# Substitutions at a Nanobody Interface with Glutamine Cyclotransferase

The target is glutamine cyclotransferase from *Chryseobacterium taichungense*, possibly a single domain of it. Its site combines strands bearing nonpolar side chains with neighboring loops and several acidic residues.

Target sequence: MGEGWGLTYDGKNLIASDGTKNIYFLEVSDPSKMVRYISVAGNTEAYDQLNELEYHNGFIYANVWQKPIILKINPKNGEVVGKFDFTEIAKLNTKDPTNDVLNGIAFKGDHMLVTGKLWPKIYEVSIQ

Starting nanobody: QVKLEESGGGSVQTGGSLRLTCAASGRTSGIRIMGWFRQAPGKEREFVSGITWRFGLPGYADSVKGRFTISRDNAKNTVDLQMNSLKPEDTAIYYCAARRSGINFRDEGSYDYWGQGTQVTVSS

Structure prediction before any mutation:
């Protein structure tokens, strides 16, 4: 597993991405030890380049590197159960599409906070 | 960049306790992991303890587990190492370290920033 990717916590395990389709569940006392992993897949699409991660209310939210989307993922089996498309917001905030990409996810109650590299604002959106 | 400053080192008798503090300053946003390493004279530097910055989840080398406790304070940008039941073999220079990426506490070569070290001496 590489470095520079996403890391979150579900109350039991550290959860990490490595830029592949896989998400890894790690021992909190020794994160070099993998407990298990899941492979993320949608109904009609395979996903890879999973980057930033955020665990929220039983689901993993992941951005796909250099794309303005966030996936809602079932942590038990890797099934994509939701997809959030921020293309229009990204267009408003991106002067350089190769550098100014979506890369930040956080939650405030039932609202998702999203930002990107060098974006002037943090956006709050209702979870759909 | 990030500056790390250790304090709290000193001399103590076997069985005693010391508390080390590492204060981080500069561009501390984005630090993911803080760790403590130590180097005894004539030996390689070795992992002591690490902690995930955001989540506060600790890990320990087997030689210190049960005796040392790592903790962090995000508001003060500090990491402490409480060292109890000290032994002569704990004598070393203790270094604070920080990294912005990855997950392996024990991978010394992946730490981006290092303190100058503080001496801990445990006498018989």
């Amino acid at each position: 597993m590489g470095e520079g990717w996403g890391l979150t916590y579900d109350g039991k395990n550290l959860i990490a991405s490595d830029g592949t389709k896989n998400i890894y569940f790690l021992e909190v006392s020794d994160p070099s030890k993998m407990v298990r992993y899941i492979s993320v897949a949608g109904n009609t699409e395979a996903y890879d380049q999973l980057n930033e991660l955020e665990y929220h209310n039983g689901f993993i939210y992941a951005n796909v590197w250099q794309k303005p989307i966030i996936l809602k993922i079932n942590p038990k089996n890797g099934e994509v159960v939701g997809k959030f498309d921020f293309t229009e917001i990204a267009k408003l905030n991106t002067k350089d599409p190769t550098n100014d990409v979506l890369n930040g996810i956080a939650f405030k109650g039932d609202h998702m906070l999203v930002t990107g590299k060098l974006w002037p604002k943090i956006y709050e959106v209702s979870i759909q | 960049q990030v500056k790390l400053e250790e304090s709290g080192g000193g001399s103590v008798q076997t069985g005693g306790s010391l508390r080390l503090t590492c204060a981080a300053s500069g561009r501390t946003s984005g630090i993911r992991i803080m760790g403590w390493f130590r180097q005894a004279p004539g030996k390689e530097r070795e992992f002591v303890s690490g902690i995930t910055w955001r989540f506060g989840l600790p890990g320990y080398a087997d030689s210190v587990k049960g005796r040392f406790t790592i903790s962090r304070d995000n508001a003060k940008n500090t990491v402490d190492l409480q060292m109890n039941s000290l032994k002569p073999e704990d004598t070393a220079i203790y270094y604070c370290a920080a990294r912005r990426s990855g997950i392996n506490f024990r991978d010394e070569g992946s730490y981006d920033y290092w303190g100058q070290g503080t001496q801990v001496t445990v006498s018989s």

Numbering runs sequentially along each chain and follows no antibody scheme. All structures and binding outcomes here are computed predictions rather than measurements.

At the start, binder R32 in CDR1 meets the target strand at W5 and L7. CDR2 lies against target T8, Y9, L14 and V28 and forms a salt bridge with E54. CDR3 reaches target M1, E3, L26, D30 and P31. Below, substituted residues are always the binder's, and the residues they touch are the target's.

## T52→I, S101→N and F105→Y

Binder T52 rests on target L14, S101 hydrogen-bonds to E3, and F105 lies against P31. The predicted effect is positive, and this mutant becomes the best design so far.

Y105 keeps the P31 contact and adds hydrogen bonds to the backbone of V28 and S29, while binder R106 also bonds to the S29 backbone. I52 stays on L14, and N101 only grazes E3. Binder L57 loses L14, and I103 loses P31. The tyrosine hydroxyl and a more hydrophobic partner for L14 plausibly help, though neither is tested alone.

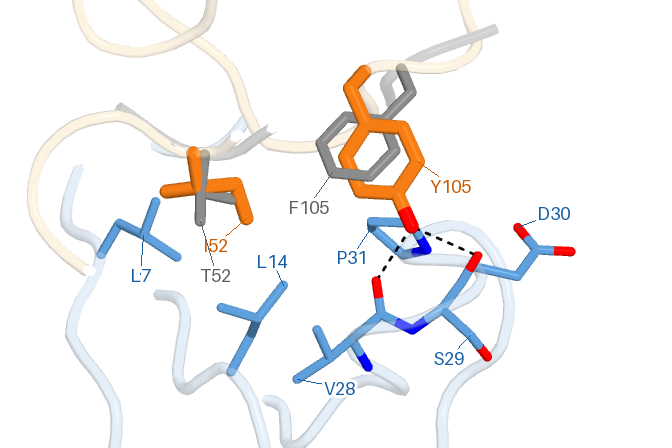
F105→Y and T52→I near target L14, V28, S29 and P31, with old side chains gray, new ones orange and target residues blue. Here and below, any dashes link polar atoms that lie close in one sampled model; the text counts only contacts that most of the models share.

## R32→W and Y105→R

R32 bonds to the target's W5 backbone and touches L7, while Y105 holds the V28–P31 loop. The predicted effect is strongly negative. No reliable pose emerges, so bulk at 32 and the lost ring at 105 are only possible causes.

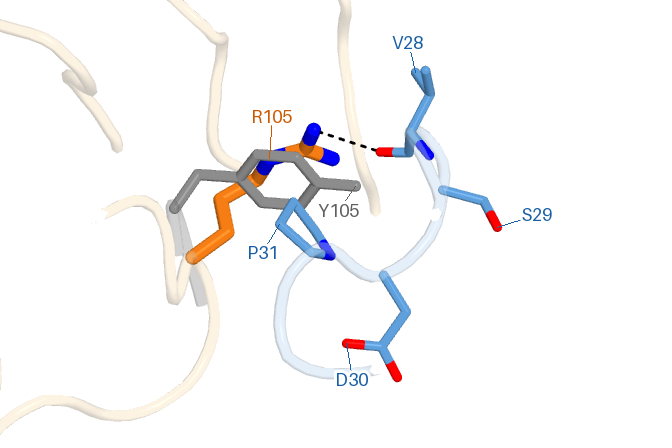
Y105→R beside target V28, S29, D30 and P31.

## L57→D and G102→A

L57 sits against target Y9 and V28, and G102 brushes L7. This pair has a strongly negative predicted effect, leaving the binder's placement uncertain. A carboxylate probably suits that nonpolar patch poorly, and alanine may crowd the loop.

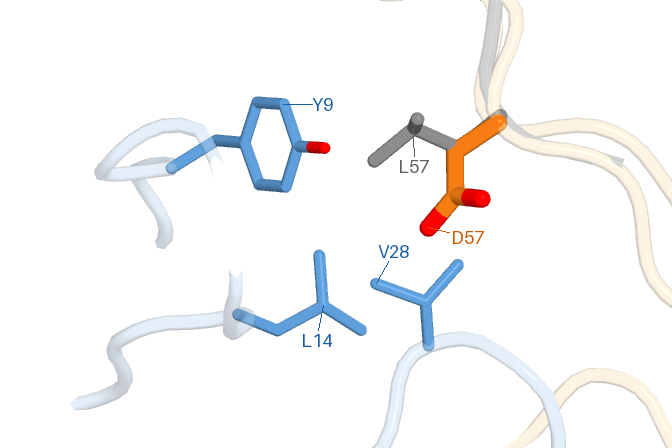
L57→D, overlaid on the earlier pose, near target Y9, L14 and V28.

## I52→N, F55→Y and L57→Y

I52 contacts target L14, F55 covers T8 and Y9, and L57 meets Y9 and V28. The predicted effect is sharply negative, and no dependable complex results. Each substitution adds polarity, which may weaken CDR2's hydrophobic face.

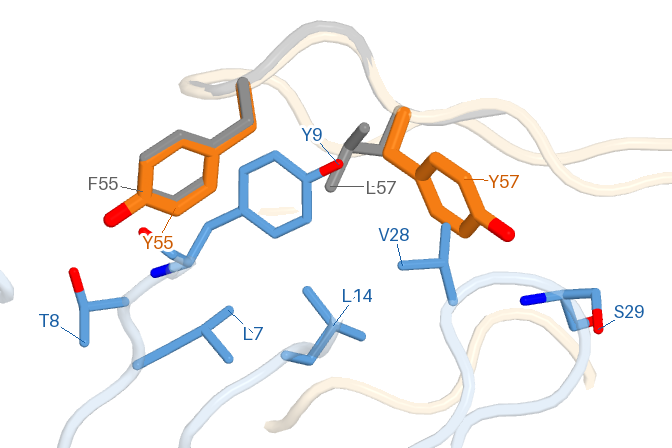
F55→Y and L57→Y, overlaid on the earlier pose, near target T8, Y9, L14 and V28.

## N104→H and R106→I

N104 skims target P31 and S32, while R106 bonds to the S29 backbone and forms a salt bridge with D30. Here the predicted effect is negative.

H104 settles against P31 and S32 and bonds to the S32 backbone. However, I106 makes no lasting contact, and binder Y105 loses its S29 bond. Losing arginine's polar interactions likely outweighs what histidine adds.

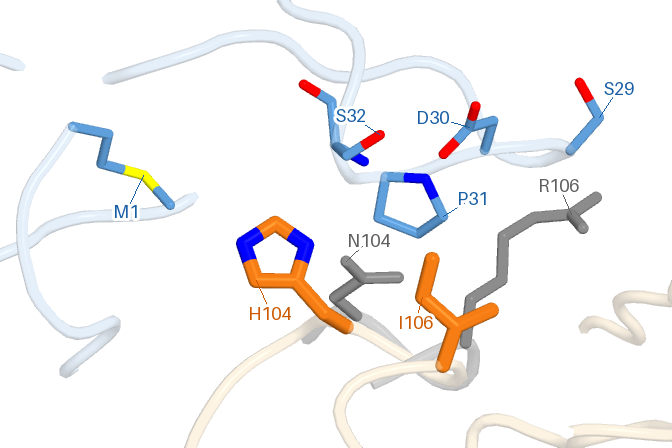
N104→H and R106→I beside target S29, D30, P31 and S32.

## R32→K, L57→P and R106→S

R32 engages target W5 and L7, L57 touches Y9 and V28, and R106 holds S29 and D30. A large negative effect is predicted, with no trustworthy pose. Lysine and serine lack arginine's broad hydrogen-bonding group, and proline may distort CDR2.

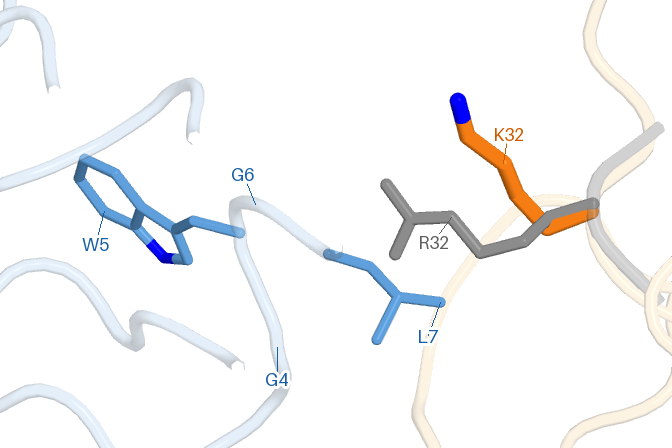
R32→K, overlaid on the earlier pose, near target W5 and L7.

## R32→Y, I52→T and N101→R

R32 contacts target W5 and L7, I52 rests on L14, and N101 scarcely reaches E3. The predicted effect is strongly negative.

Y32 and T52 preserve the old contacts, while R101 lies against W5, bonds to its backbone and forms a salt bridge with target E52. Binder I103 regains P31, and R106 loses its S29 bond. These contacts do not explain so large a setback.

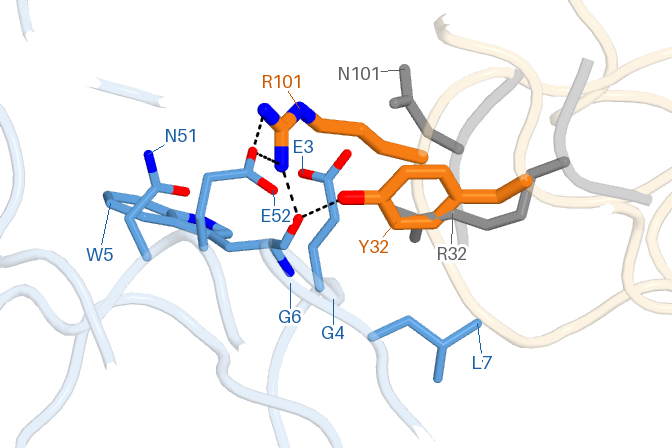
R32→Y and N101→R near target E3, W5, L7 and E52.

## G102→W and Y105→I

G102 lightly touches target L7, while Y105 bonds to V28 and S29 and covers P31. The predicted effect is heavily negative, and the binding geometry is unresolved. Tryptophan may not fit where glycine sits, and isoleucine's side chain cannot form hydrogen bonds.

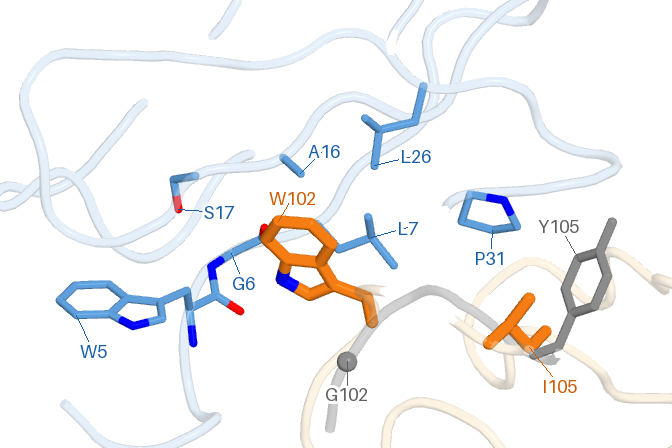
G102→W and Y105→I near target L7, A16, L26 and P31.

## G56→D and I103→V

G56 has no persistent target contact, and I103 now lies against L7, A16 and L26. The predicted effect is positive, so both substitutions join the best design so far.

V103 retains L7 and L26, while D56 finds no steady partner. Packing grows nearby: binder N104 against P31, Y105 against V28, and R106 against D30. The smaller valine may let CDR3 settle closer, although an indirect contribution from D56 cannot be excluded.

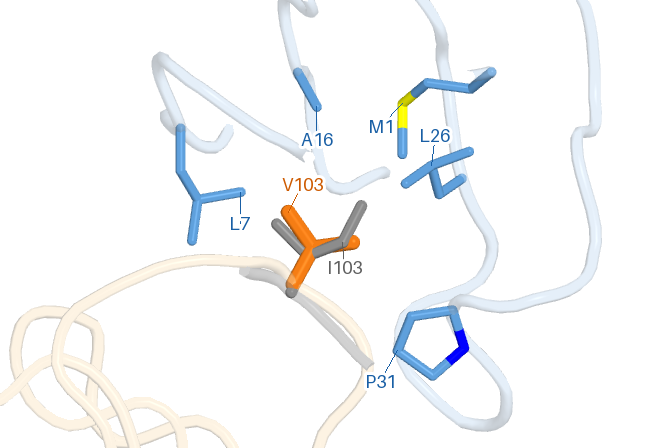
I103→V among target L7, A16 and L26.

## R54→Y, Y105→I and R106→H

Binder R54 forms a salt bridge with target E54, while Y105 and R106 grip the V28–P31 loop. Their replacement has a strongly negative predicted effect and yields no convincing pose. Removing both positive charges along with the ring and hydroxyl at 105 probably weakens both contact regions.

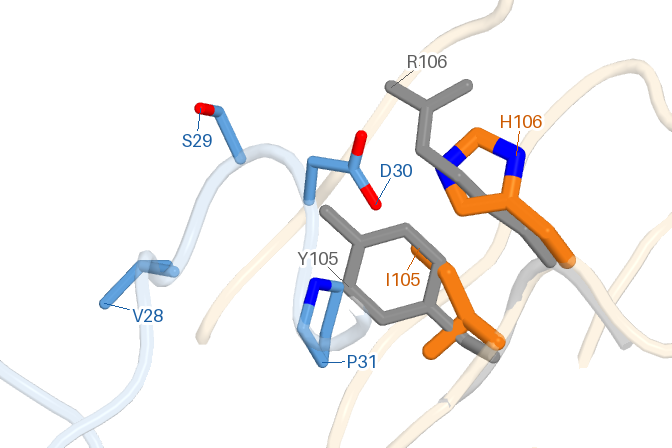
Y105→I and R106→H, overlaid on the earlier pose, beside target V28, S29, D30 and P31.

## I52→L, F55→V and G102→F

I52 meets target L14, F55 lies over T8 and Y9, and G102 grazes G4 and L7. The predicted effect is severely negative, and the binder cannot be placed reliably. Valine may cover too little of the strand, while phenylalanine may overcrowd position 102.

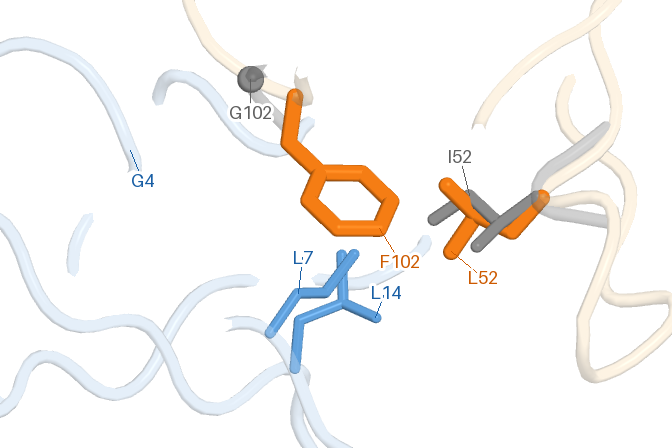
G102→F and I52→L, overlaid on the earlier pose, near target G4, L7 and L14.

## I52→P and N104→D

I52 rests against target L14, and N104 against P31. The prediction is a large negative effect, without a credible pose. Proline could disturb the CDR2 backbone, and aspartate could be repelled by target D30.

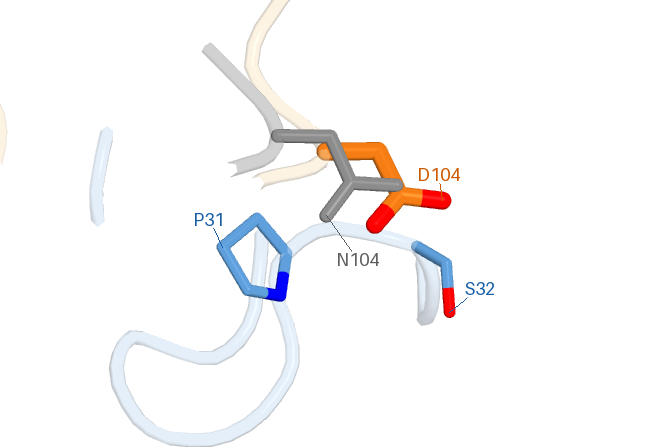
N104→D beside target P31 and S32.

## F55→Y, L57→I and N104→T

F55 touches target T8 and Y9, L57 touches Y9 and V28, and N104 touches P31. For this mutant the predicted effect is negative.

Those contacts persist, and Y55 adds a hydrogen bond to T8, I57 reaches L14, and T104 reaches S32. Yet binder Y105 stops packing against V28, and R106 loses its S29 bond and D30 packing. The looser hold on this loop may outweigh the gains.

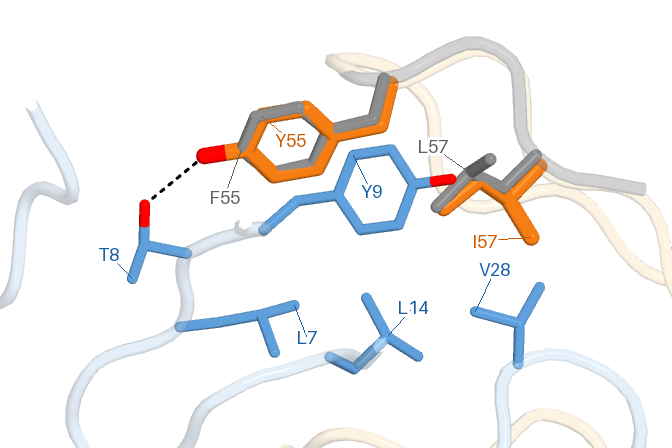
F55→Y and L57→I near target T8, Y9, L14 and V28.

## R32→Y, I52→T and V103→I

R32 engages target W5 and L7, I52 meets L14, and V103 sits against L7 and L26. The predicted effect is strongly negative, with the pose in doubt. The changes at 52 and 103 undo parts of earlier gains, but losing R32 could matter as much.

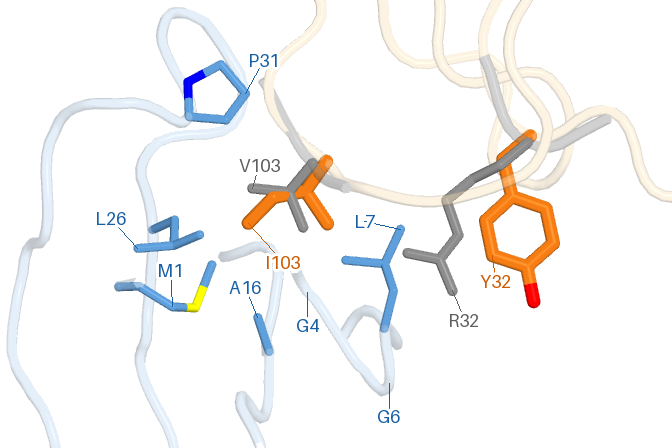
V103→I and R32→Y near target L7, A16 and L26.

## R54→K and N104→W

Binder R54 pairs with target E54, and N104 leans on P31. The predicted effect is sharply negative.

K54 keeps the salt bridge, while W104 contacts S32 instead of P31. Binder Y105 loses its bond and packing with V28, and R106 loses its S29 bond. The bulky indole may displace CDR3, though lysine's role is not isolated.

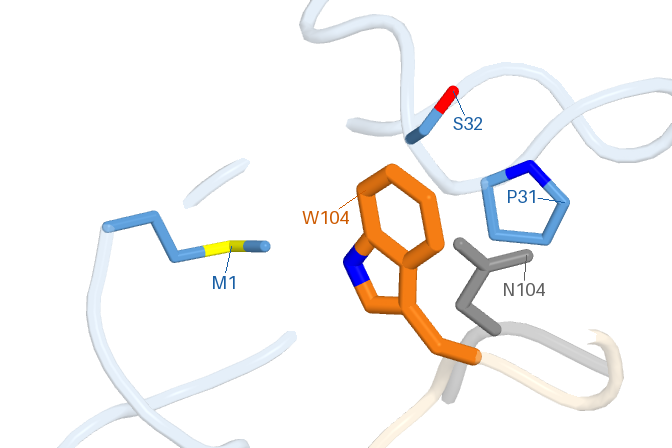
N104→W near target M1, P31 and S32.

## The resulting design

The best design overall carries T52→I, G56→D, S101→N, I103→V and F105→Y. Relative to the start, their combined predicted effect is strongly positive, with moderate confidence in the modelled interface.

Final sequence: QVKLEESGGGSVQTGGSLRLTCAASGRTSGIRIMGWFRQAPGKEREFVSGIIWRFDLPGYADSVKGRFTISRDNAKNTVDLQMNSLKPEDTAIYYCAARRNGVNYRDEGSYDYWGQGTQVTVSS

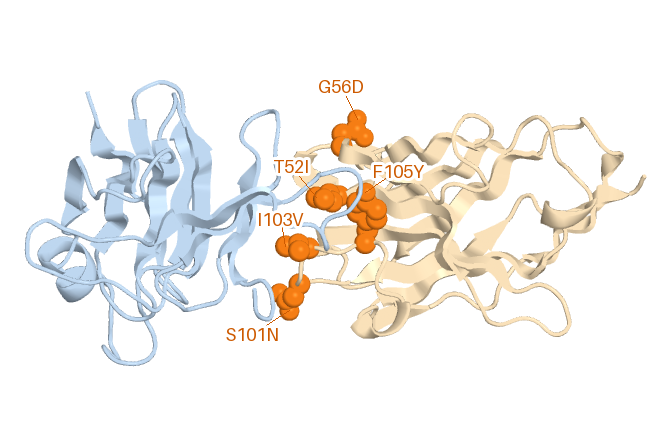
The final complex, with the target pale blue, the binder pale orange and side chains that differ from the start as orange spheres.

## What this target wants from a binder

The predictions favor hydrophobic binder side chains over the target's strands: I52 on L14, F55 on T8 and Y9, L57 between Y9 and loop residue V28, and a compact V103 on L7 and L26. Around these, they favor arginine at 32 for the target's W5 backbone and at 54 for its E54 carboxylate. Binder Y105 and R106 supply packing and backbone hydrogen bonds along the target's V28–P31 loop, where both improvements add contacts.

The predictions disfavor mutants that enlarge binder G102, replace N104 or the interface arginines, remove the tyrosine at 105, or put polar residues or proline into CDR2's hydrophobic face. Because the substitutions come in groups, each preference is an inference. New contacts elsewhere appear to be a poor trade when they loosen the hold on the target's V28–P31 loop.